Side-chain changes in a minibinder against a Salinisphaera plasmid stabilization system protein

The binding site on the plasmid stabilization system protein from Salinisphaera sp. posed a problem of mixed chemistry. Aromatic and aliphatic side chains, which favor burial, shared the surface with charged groups, which are costly to take out of water without a partner. The starting design was a 70-residue minibinder that approached this surface with two helices. All structures and binding effects described here were computed, not measured, and may be mistaken.

Target sequence: MQAAKLKPYPWKRLWRTFAAGTVVQIEFLRAARAEAREQAAYYQEIEAGLDECFIDELDRILALLSAYPAIGQRIAEDVRRLDLTGFPHAVVYRLEQGRLLILAISHHRRRPGYWRGRLSN

Starting binder sequence: NELKEVQKKIIKTFKNILTILKQIGKVEEKIEEGPSEKDEKDLEYLIEVLEKLIPEFNKLVKEFDKLENQ

Computed backbone of the complex, before any changes:
Amino acid sequence: MQAAKLKPYPWKRLWRTFAAGTVVQIEFLRAARAEAREQAAYYQEIEAGLDECFIDELDRILALLSAYPAIGQRIAEDVRRLDLTGFPHAVVYRLEQGRLLILAISHHRRRPGYWRGRLSN
Amino acid sequence: NELKEVQKKIIKTFKNILTILKQIGKVEEKIEEGPSEKDEKDLEYLIEVLEKLIPEFNKLVKEFDKLENQ
């Protein structure tokens, strides 16, 4: 009767419901992509492997936001932010229908709201 | 503040979920190479952990929504 217990794993269905049913497309503004690249390069110069830690954390935060875009703290009508863990940066993003637009990968020392000029509307 | 602490918990629980999913994948590869009772029990345990983490995560997201709308 042990073979009767080998049903399809319910976790794959739960995971698909958890993640895939609410996933939105992520797009970077050119300036935000440049910020991510520059910050990764900076960490690479400080210590080998630190850039990989930064990118891994950013990727995890983006994966989370693609599934749950409303968990960032609202900082303007349609703009939210979510801090990275272990790095002095935040993802600043705009909630749009069908996509999540990354406005900035903002270092905490930057002037608050410096990214506002990136809103082409 | 309270909103930021809930956000930190959401991120931590999400990272734990990702770790469990990765471990499940590794155990499934072992089972595919040669089924064993130990590996199947390990998989069952990991699935049980995941089934507890997902409701915990959803509860935290609801808590964030509540705090943000106060």

Each variant was made from the working design, meaning the best one up to that point, and compared with it. Mutations always refer to binder residues.

1. Val61 to Gln, in helix 2, was predicted to strengthen binding. The valine had rested against target Tyr68 and Ile71. The glutamine left Ile71 but stayed on Tyr68 and formed a hydrogen bond to it through its own backbone. Elsewhere, binder Ile10 reached target Tyr68 and binder Phe14 reached target Ala67, while binder Ile11 and Phe57 lost some contacts, so the gain may have reflected a broader resettling. Gln61 entered the working design.

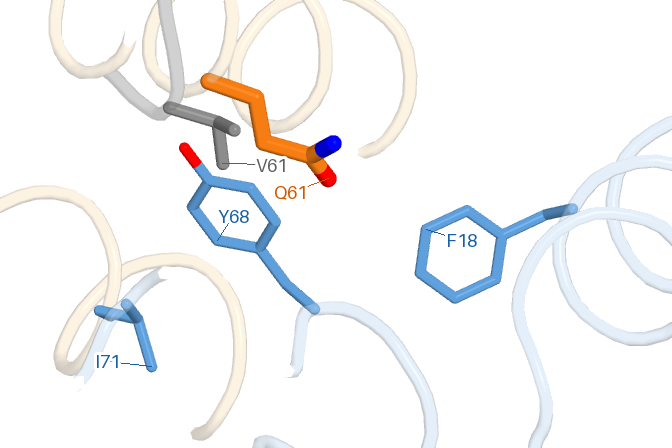
Val61 to Gln beside target Phe18, Tyr68 and Ile71, with the old side chain in gray, the new one in orange and target residues in blue. Here and below, any dashes link polar atoms that lie close in one sampled model; the text follows the consensus of the predictions, so the two can differ.

2. Gln7 to Arg, in helix 1, was predicted to stabilize the complex and was carried forward. Both residues lay against target Ile71 and hydrogen-bonded to its backbone. Arginine is a good donor for a backbone carbonyl, but the unchanged contacts did not explain its advantage.

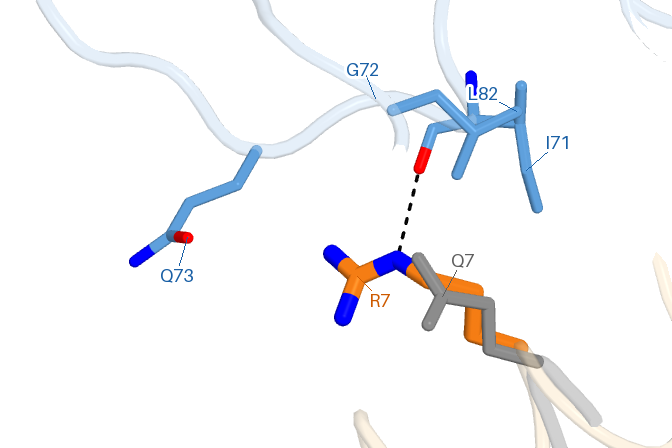
Gln7 to Arg, with target Ile71, Gly72, Gln73 and Leu82.

3. The variant combining Ile10 to Thr, Leu18 to Tyr and Leu43 to Phe was expected to be a weaker binder and was dropped. On helix 1, Thr10 still met target Tyr68 and Ile71, though with a smaller, more polar side chain. Binder Tyr18 added target Trp11 and Ala63 to the leucine's contact with Arg60. Position 43, on helix 2, made no lasting contact either way. Poorer nonpolar cover at position 10 or crowding at position 18 could have been responsible, but neither was isolated.

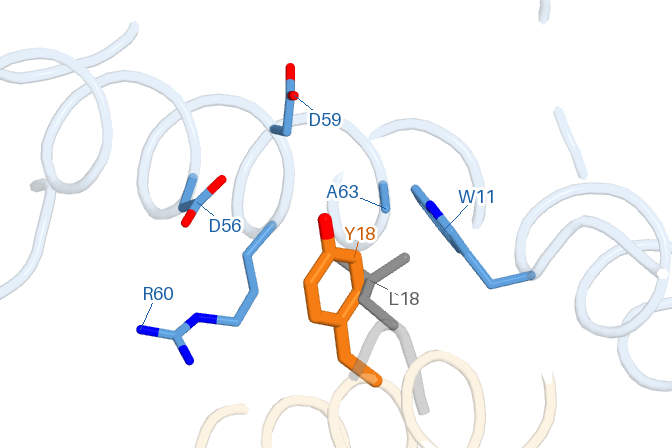
Leu18 to Tyr among target Trp11, Asp56, Asp59, Arg60 and Ala63.

4. Ile54 to Leu, in helix 2, left predicted binding about the same. The leucine kept the contacts with target Leu14 and Phe18 and also reached Trp15, suggesting that this hydrophobic patch accepted either isomer. The working design retained Ile54.

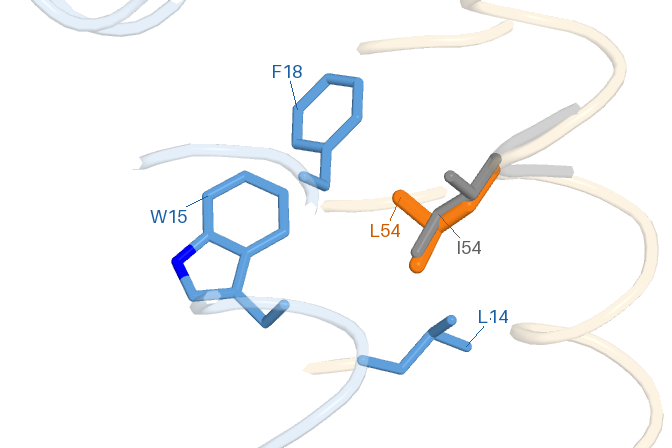
Ile54 to Leu near target Leu14, Trp15 and Phe18.

5. Ile11 to Val, in helix 1, had little predicted effect and was not adopted. Both side chains sat against target Leu64. Valine preserves isoleucine's branch at the beta carbon, and the missing carbon apparently contributed little.

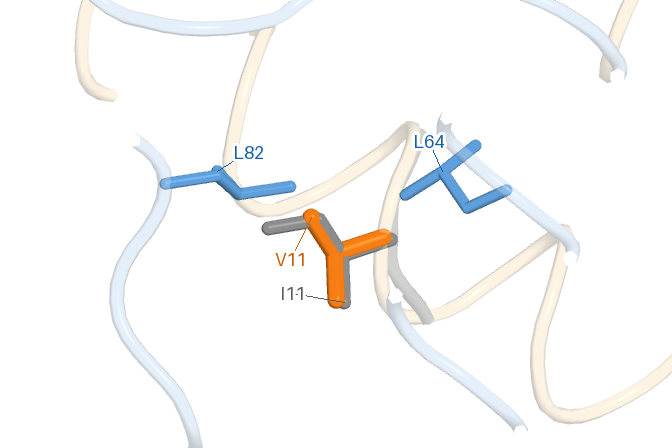
Ile11 to Val, with target Leu64 and Leu82.

6. Phe14 to Ala, in helix 1, was predicted to destabilize the complex severely. The ring had spanned target Phe18, Ala63, Leu64 and Ala67, whereas the methyl group reached only Leu64. This probably left a hollow in the nonpolar center of the interface, which new contacts from binder Ile11 and Leu18 could not offset. Phe14 stayed.

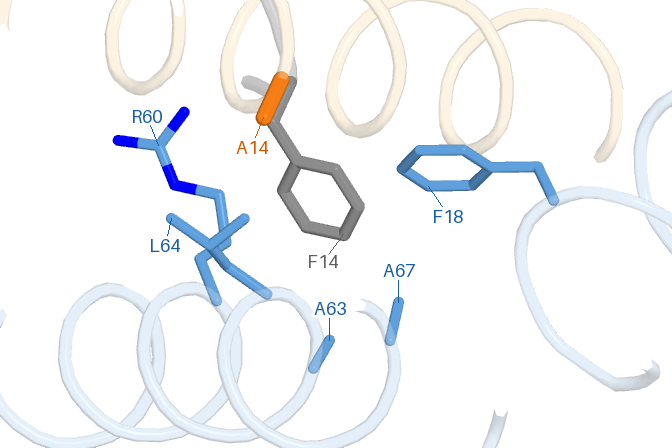
Phe14 to Ala amid target Phe18, Arg60, Ala63, Leu64 and Ala67.

7. With Asp65 to Arg, near the end of helix 2, the design was expected to be a much weaker binder. The aspartate had hydrogen-bonded to target Tyr68, which the arginine only grazed, and the backbone hydrogen bond from binder Gln61 to that tyrosine also disappeared. A long, positive side chain seemed to disturb the fit around the phenol. Asp65 was retained.

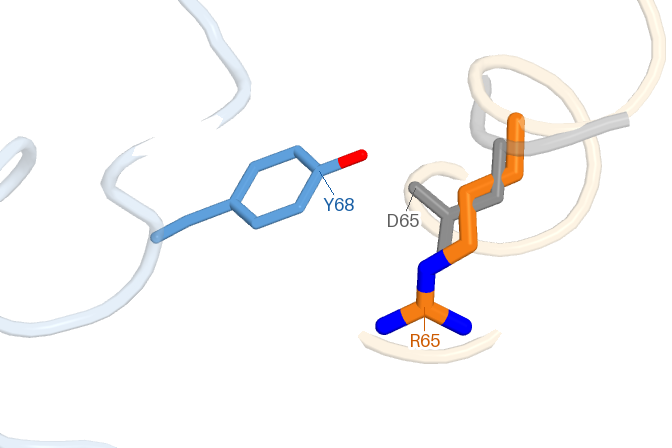
Asp65 to Arg next to target Tyr68.

8. Ile54 to Leu, Gln61 to Val and Phe64 to His, all in helix 2, were together predicted to strengthen binding. His64 preserved the phenylalanine's contacts with target Tyr68 and Ile71 and added a hydrogen bond to Tyr68. The restored Val61 stayed against that tyrosine without the backbone hydrogen bond, and Leu54 met target Leu14 and Phe18 as isoleucine had. A ring that could both pack and hydrogen-bond was a plausible source of the gain, although His64 was never tested alone. All three mutations joined the working design.

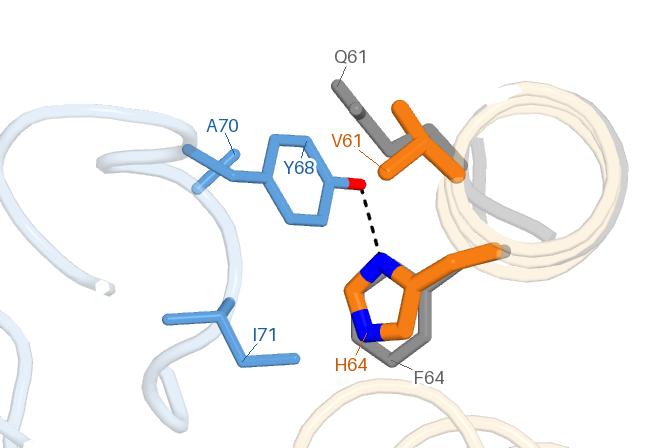
Phe64 to His and Gln61 to Val, with target Tyr68, Ala70 and Ile71.

9. Asn58 to Asp, in helix 2, made no appreciable difference to predicted stability. The asparagine had leaned on target Phe18, while the aspartate made only glancing contact. A carboxylate is a poor partner for an aromatic face, but this contact seemed to matter little. The mutation was not kept.

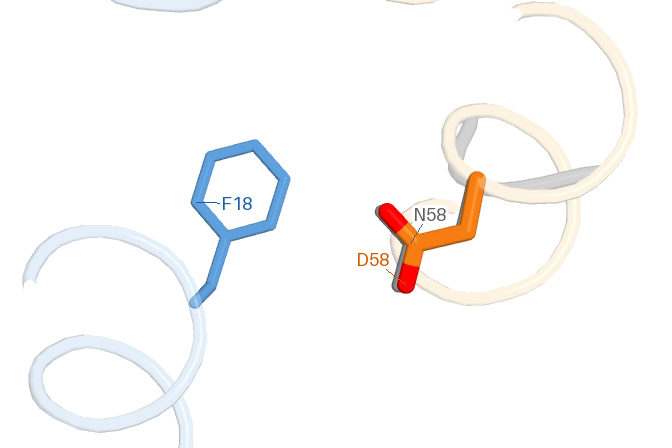
Asn58 to Asp beside target Phe18.

10. Leu21 to Ile, Ile24 to Gln and Leu43 to Ile were jointly predicted to weaken binding and were discarded. On helix 1, Leu21 had contacted target Trp11 and Trp15, but Ile21 merely brushed Trp15. Gln24 remained against target Trp11, putting an amide where a hydrocarbon had been, and Ile43 lost the contact that Leu43 made with target Tyr9 in this working design. Poorer nonpolar cover of these rings was a likely cause, though no single mutation could be blamed.

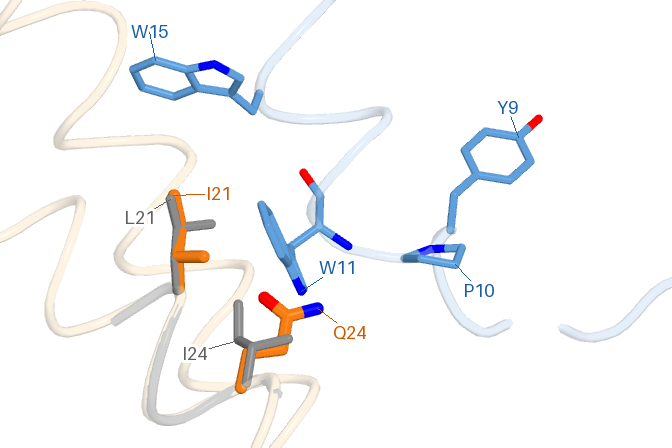
Ile24 to Gln and Leu21 to Ile near target Tyr9, Pro10, Trp11 and Trp15.

11. The Leu21 to Val variant was expected to bind about as well as the working design, which remained unchanged. Valine held on to target Trp15 but no longer reached Trp11. Binder Ile17 also came against target Trp15, perhaps compensating for the shorter side chain.

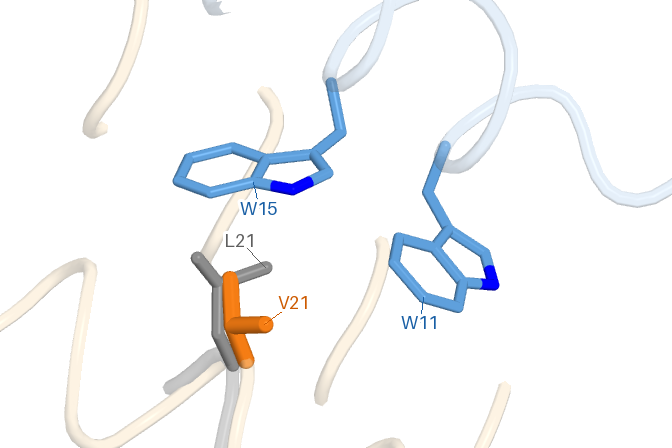
Leu21 to Val, with target Trp11 and Trp15.

12. Ile10 to Asn was predicted to destabilize the complex. Isoleucine had bridged target Tyr68 and Ile71, and asparagine kept only Ile71. New contacts elsewhere, including a hydrogen bond from the backbone of binder Val61 to target Tyr68, did not make up the difference. The result suggested a preference for a nonpolar side chain here, consistent with the earlier variant containing Thr10. Ile10 stayed.

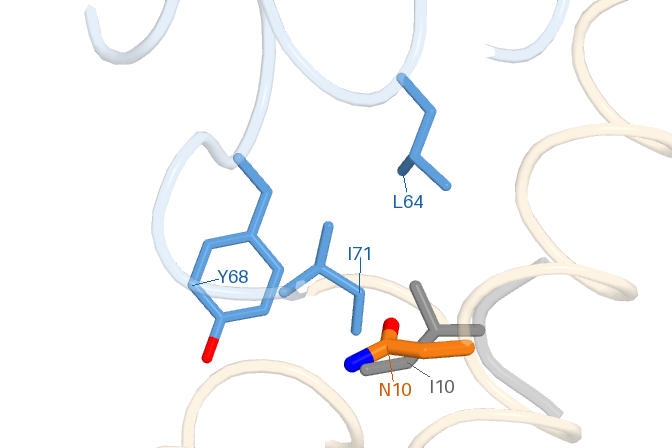
Ile10 to Asn alongside target Leu64, Tyr68 and Ile71.

13. Asp65 to Leu was predicted to be roughly neutral and was not carried forward. Leucine gave up the hydrogen bond to target Tyr68 but still lay against that residue. The bond therefore seemed dispensable, at least with binder His64 also bonding to the tyrosine, and the earlier arginine penalty may have owed more to charge or length.

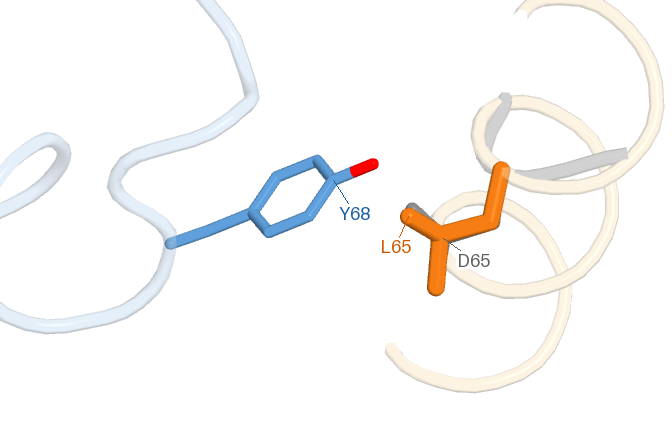
Asp65 to Leu next to target Tyr68.

14. The variant carrying Lys15 to Tyr, Glu28 to Leu and Ser36 to Thr was expected to be a stronger binder and became the working design. On helix 1, Lys15 had formed a salt bridge with target Glu57 while sitting close to the like-charged Arg60. Tyr15 lay against both and hydrogen-bonded to Glu57, plausibly keeping a polar link without the repulsion. Further along the helix, Leu28 traded the glutamate's hydrogen bond and packing with target Trp11 for contact with Tyr9. Loop position 36 had no persistent target contact before or after. The binder also shifted, bringing its Phe14 against target Trp11 and Trp15, so the gain could not be assigned to one mutation.

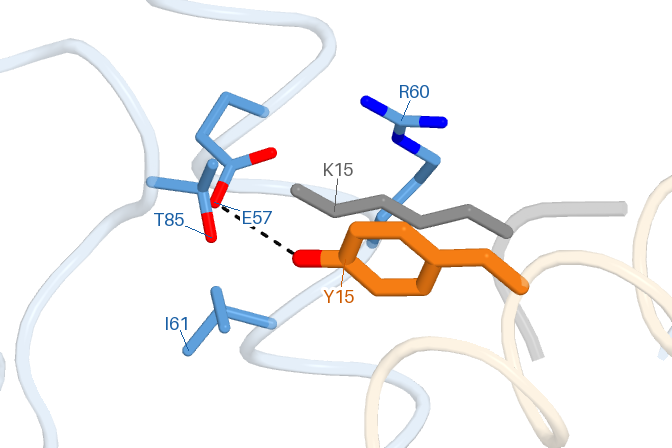
Lys15 to Tyr, with target Glu57, Arg60, Ile61 and Thr85.

15. Phe14 to Leu was predicted to weaken binding greatly and was rejected. Leucine retained target Leu64 and Ala67 and picked up Phe18, but lost Trp11, Trp15 and Ala63. Hydrophobicity alone appeared insufficient, probably because a branched aliphatic group could not match the reach and flat face of the ring.

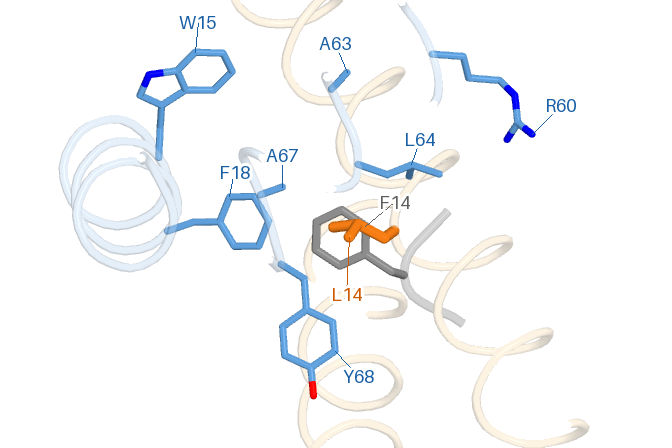
Phe14 to Leu among target Trp15, Phe18, Ala63, Leu64 and Ala67.

16. Leu28 to Met left the predicted stability of the complex essentially unchanged. Either side chain rested against target Tyr9, suggesting that this ring accepted nonpolar partners of different shapes. Leu28 remained in the working design.

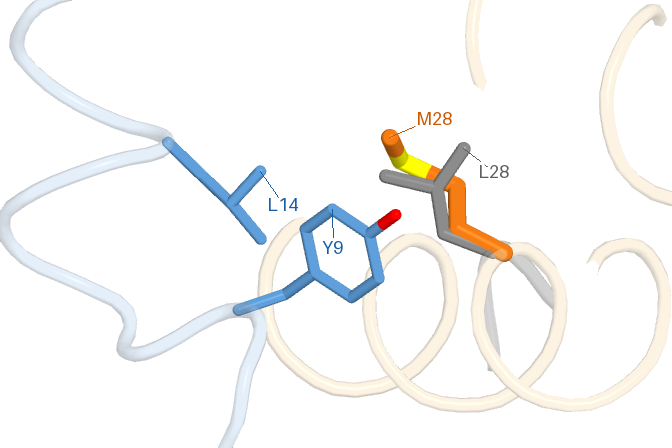
Leu28 to Met near target Tyr9 and Leu14.

17. Val61 to Gln, applied to the current working design, was predicted to weaken binding and was not kept. As in the first variant, glutamine contacted target Tyr68 and hydrogen-bonded to it through the binder backbone. This time, however, binder Phe14 lost target Trp11 and Ala67, and binder Leu18 lost target Ala63. With His64 already bonding to the tyrosine, the local benefit may have been too small to pay for looser central packing.

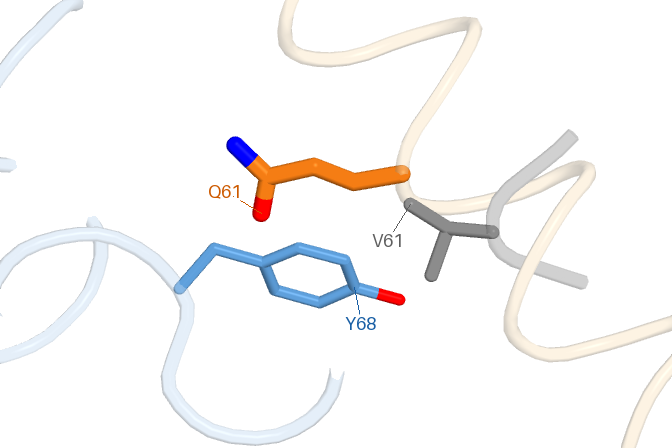
Val61 to Gln beside target Tyr68.

18. Together, Arg7 to Phe, Phe14 to Tyr and Leu21 to Ala were expected to give a far weaker binder. Phe7 stayed against target Ile71 and Leu82 but lost the hydrogen bond to the Ile71 backbone. Tyr14 hydrogen-bonded to the backbone of target Ala63 while losing Trp11, Trp15 and Ala67. Ala21 lost target Leu14 and scarcely reached Trp15, and the binder as a whole moved. Any of these changes could have contributed, and none of the mutations was retained.

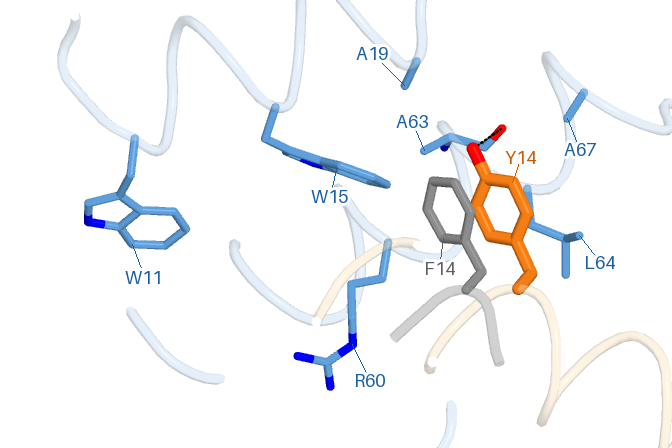
Phe14 to Tyr, with target Trp11, Trp15, Ala63, Leu64 and Ala67.

19. Ile11 to Leu was predicted to destabilize the complex sharply, so Ile11 stayed. Both isomers touched target Leu64, leaving the penalty unexplained by local contacts. Nearby, binder Arg7 lost target Leu82, binder Phe14 lost target Trp11 and Ala67, and binder Lys22 approached the like-charged target Arg60. Since valine had been tolerated in an earlier working design, beta branching may have helped to seat helix 1.

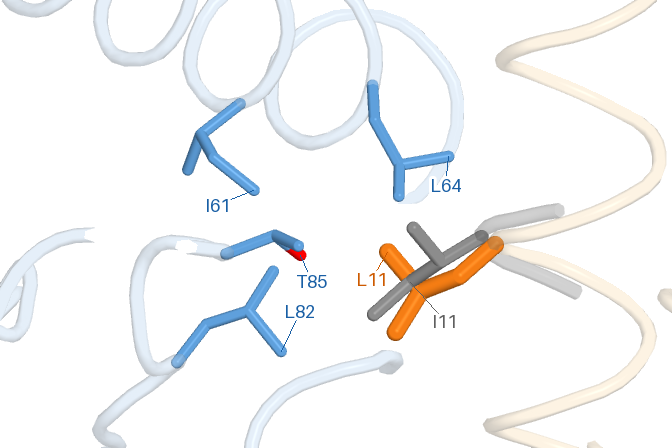
Ile11 to Leu amid target Ile61, Leu64, Leu82 and Thr85.

The best design overall was variant 14, which was expected to be a much stronger binder than the starting design and had a confidently predicted interface. Its net mutations were Gln7 to Arg, Lys15 to Tyr, Glu28 to Leu, Ser36 to Thr, Ile54 to Leu and Phe64 to His.

Final binder sequence: NELKEVRKKIIKTFYNILTILKQIGKVLEKIEEGPTEKDEKDLEYLIEVLEKLLPEFNKLVKEHDKLENQ

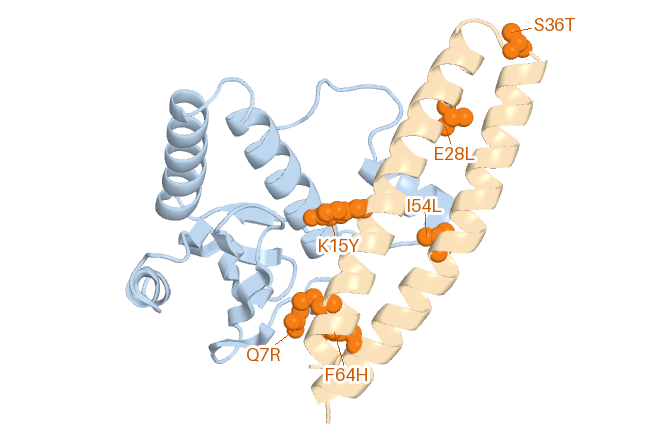
The whole final complex, with the target in pale blue, the binder in pale orange and the side chains that differ from the start as orange spheres.

Against this target, the predictions favored a closely fitted nonpolar face on helix 1. At its center was phenylalanine at binder position 14, spanning target Trp11, Trp15, Ala63, Leu64 and Ala67. It was supported by isoleucine at position 10, against target Tyr68 and Ile71, and by a beta-branched residue at position 11, against target Leu64. Binder positions 21, 28 and 54 were more permissive, each accepting another nonpolar side chain.

Around this core, the predictions favored side chains that combined packing with a hydrogen bond: Arg7 at the backbone of target Ile71, Tyr15 at target Glu57 and Arg60, and His64 at target Tyr68. The last two were supported only as parts of combined variants. Binder position 61 depended on its surroundings, with valine preferred in the final design. The predictions argued against smaller side chains at position 14, a polar residue at 10, leucine at 11 and arginine at 65.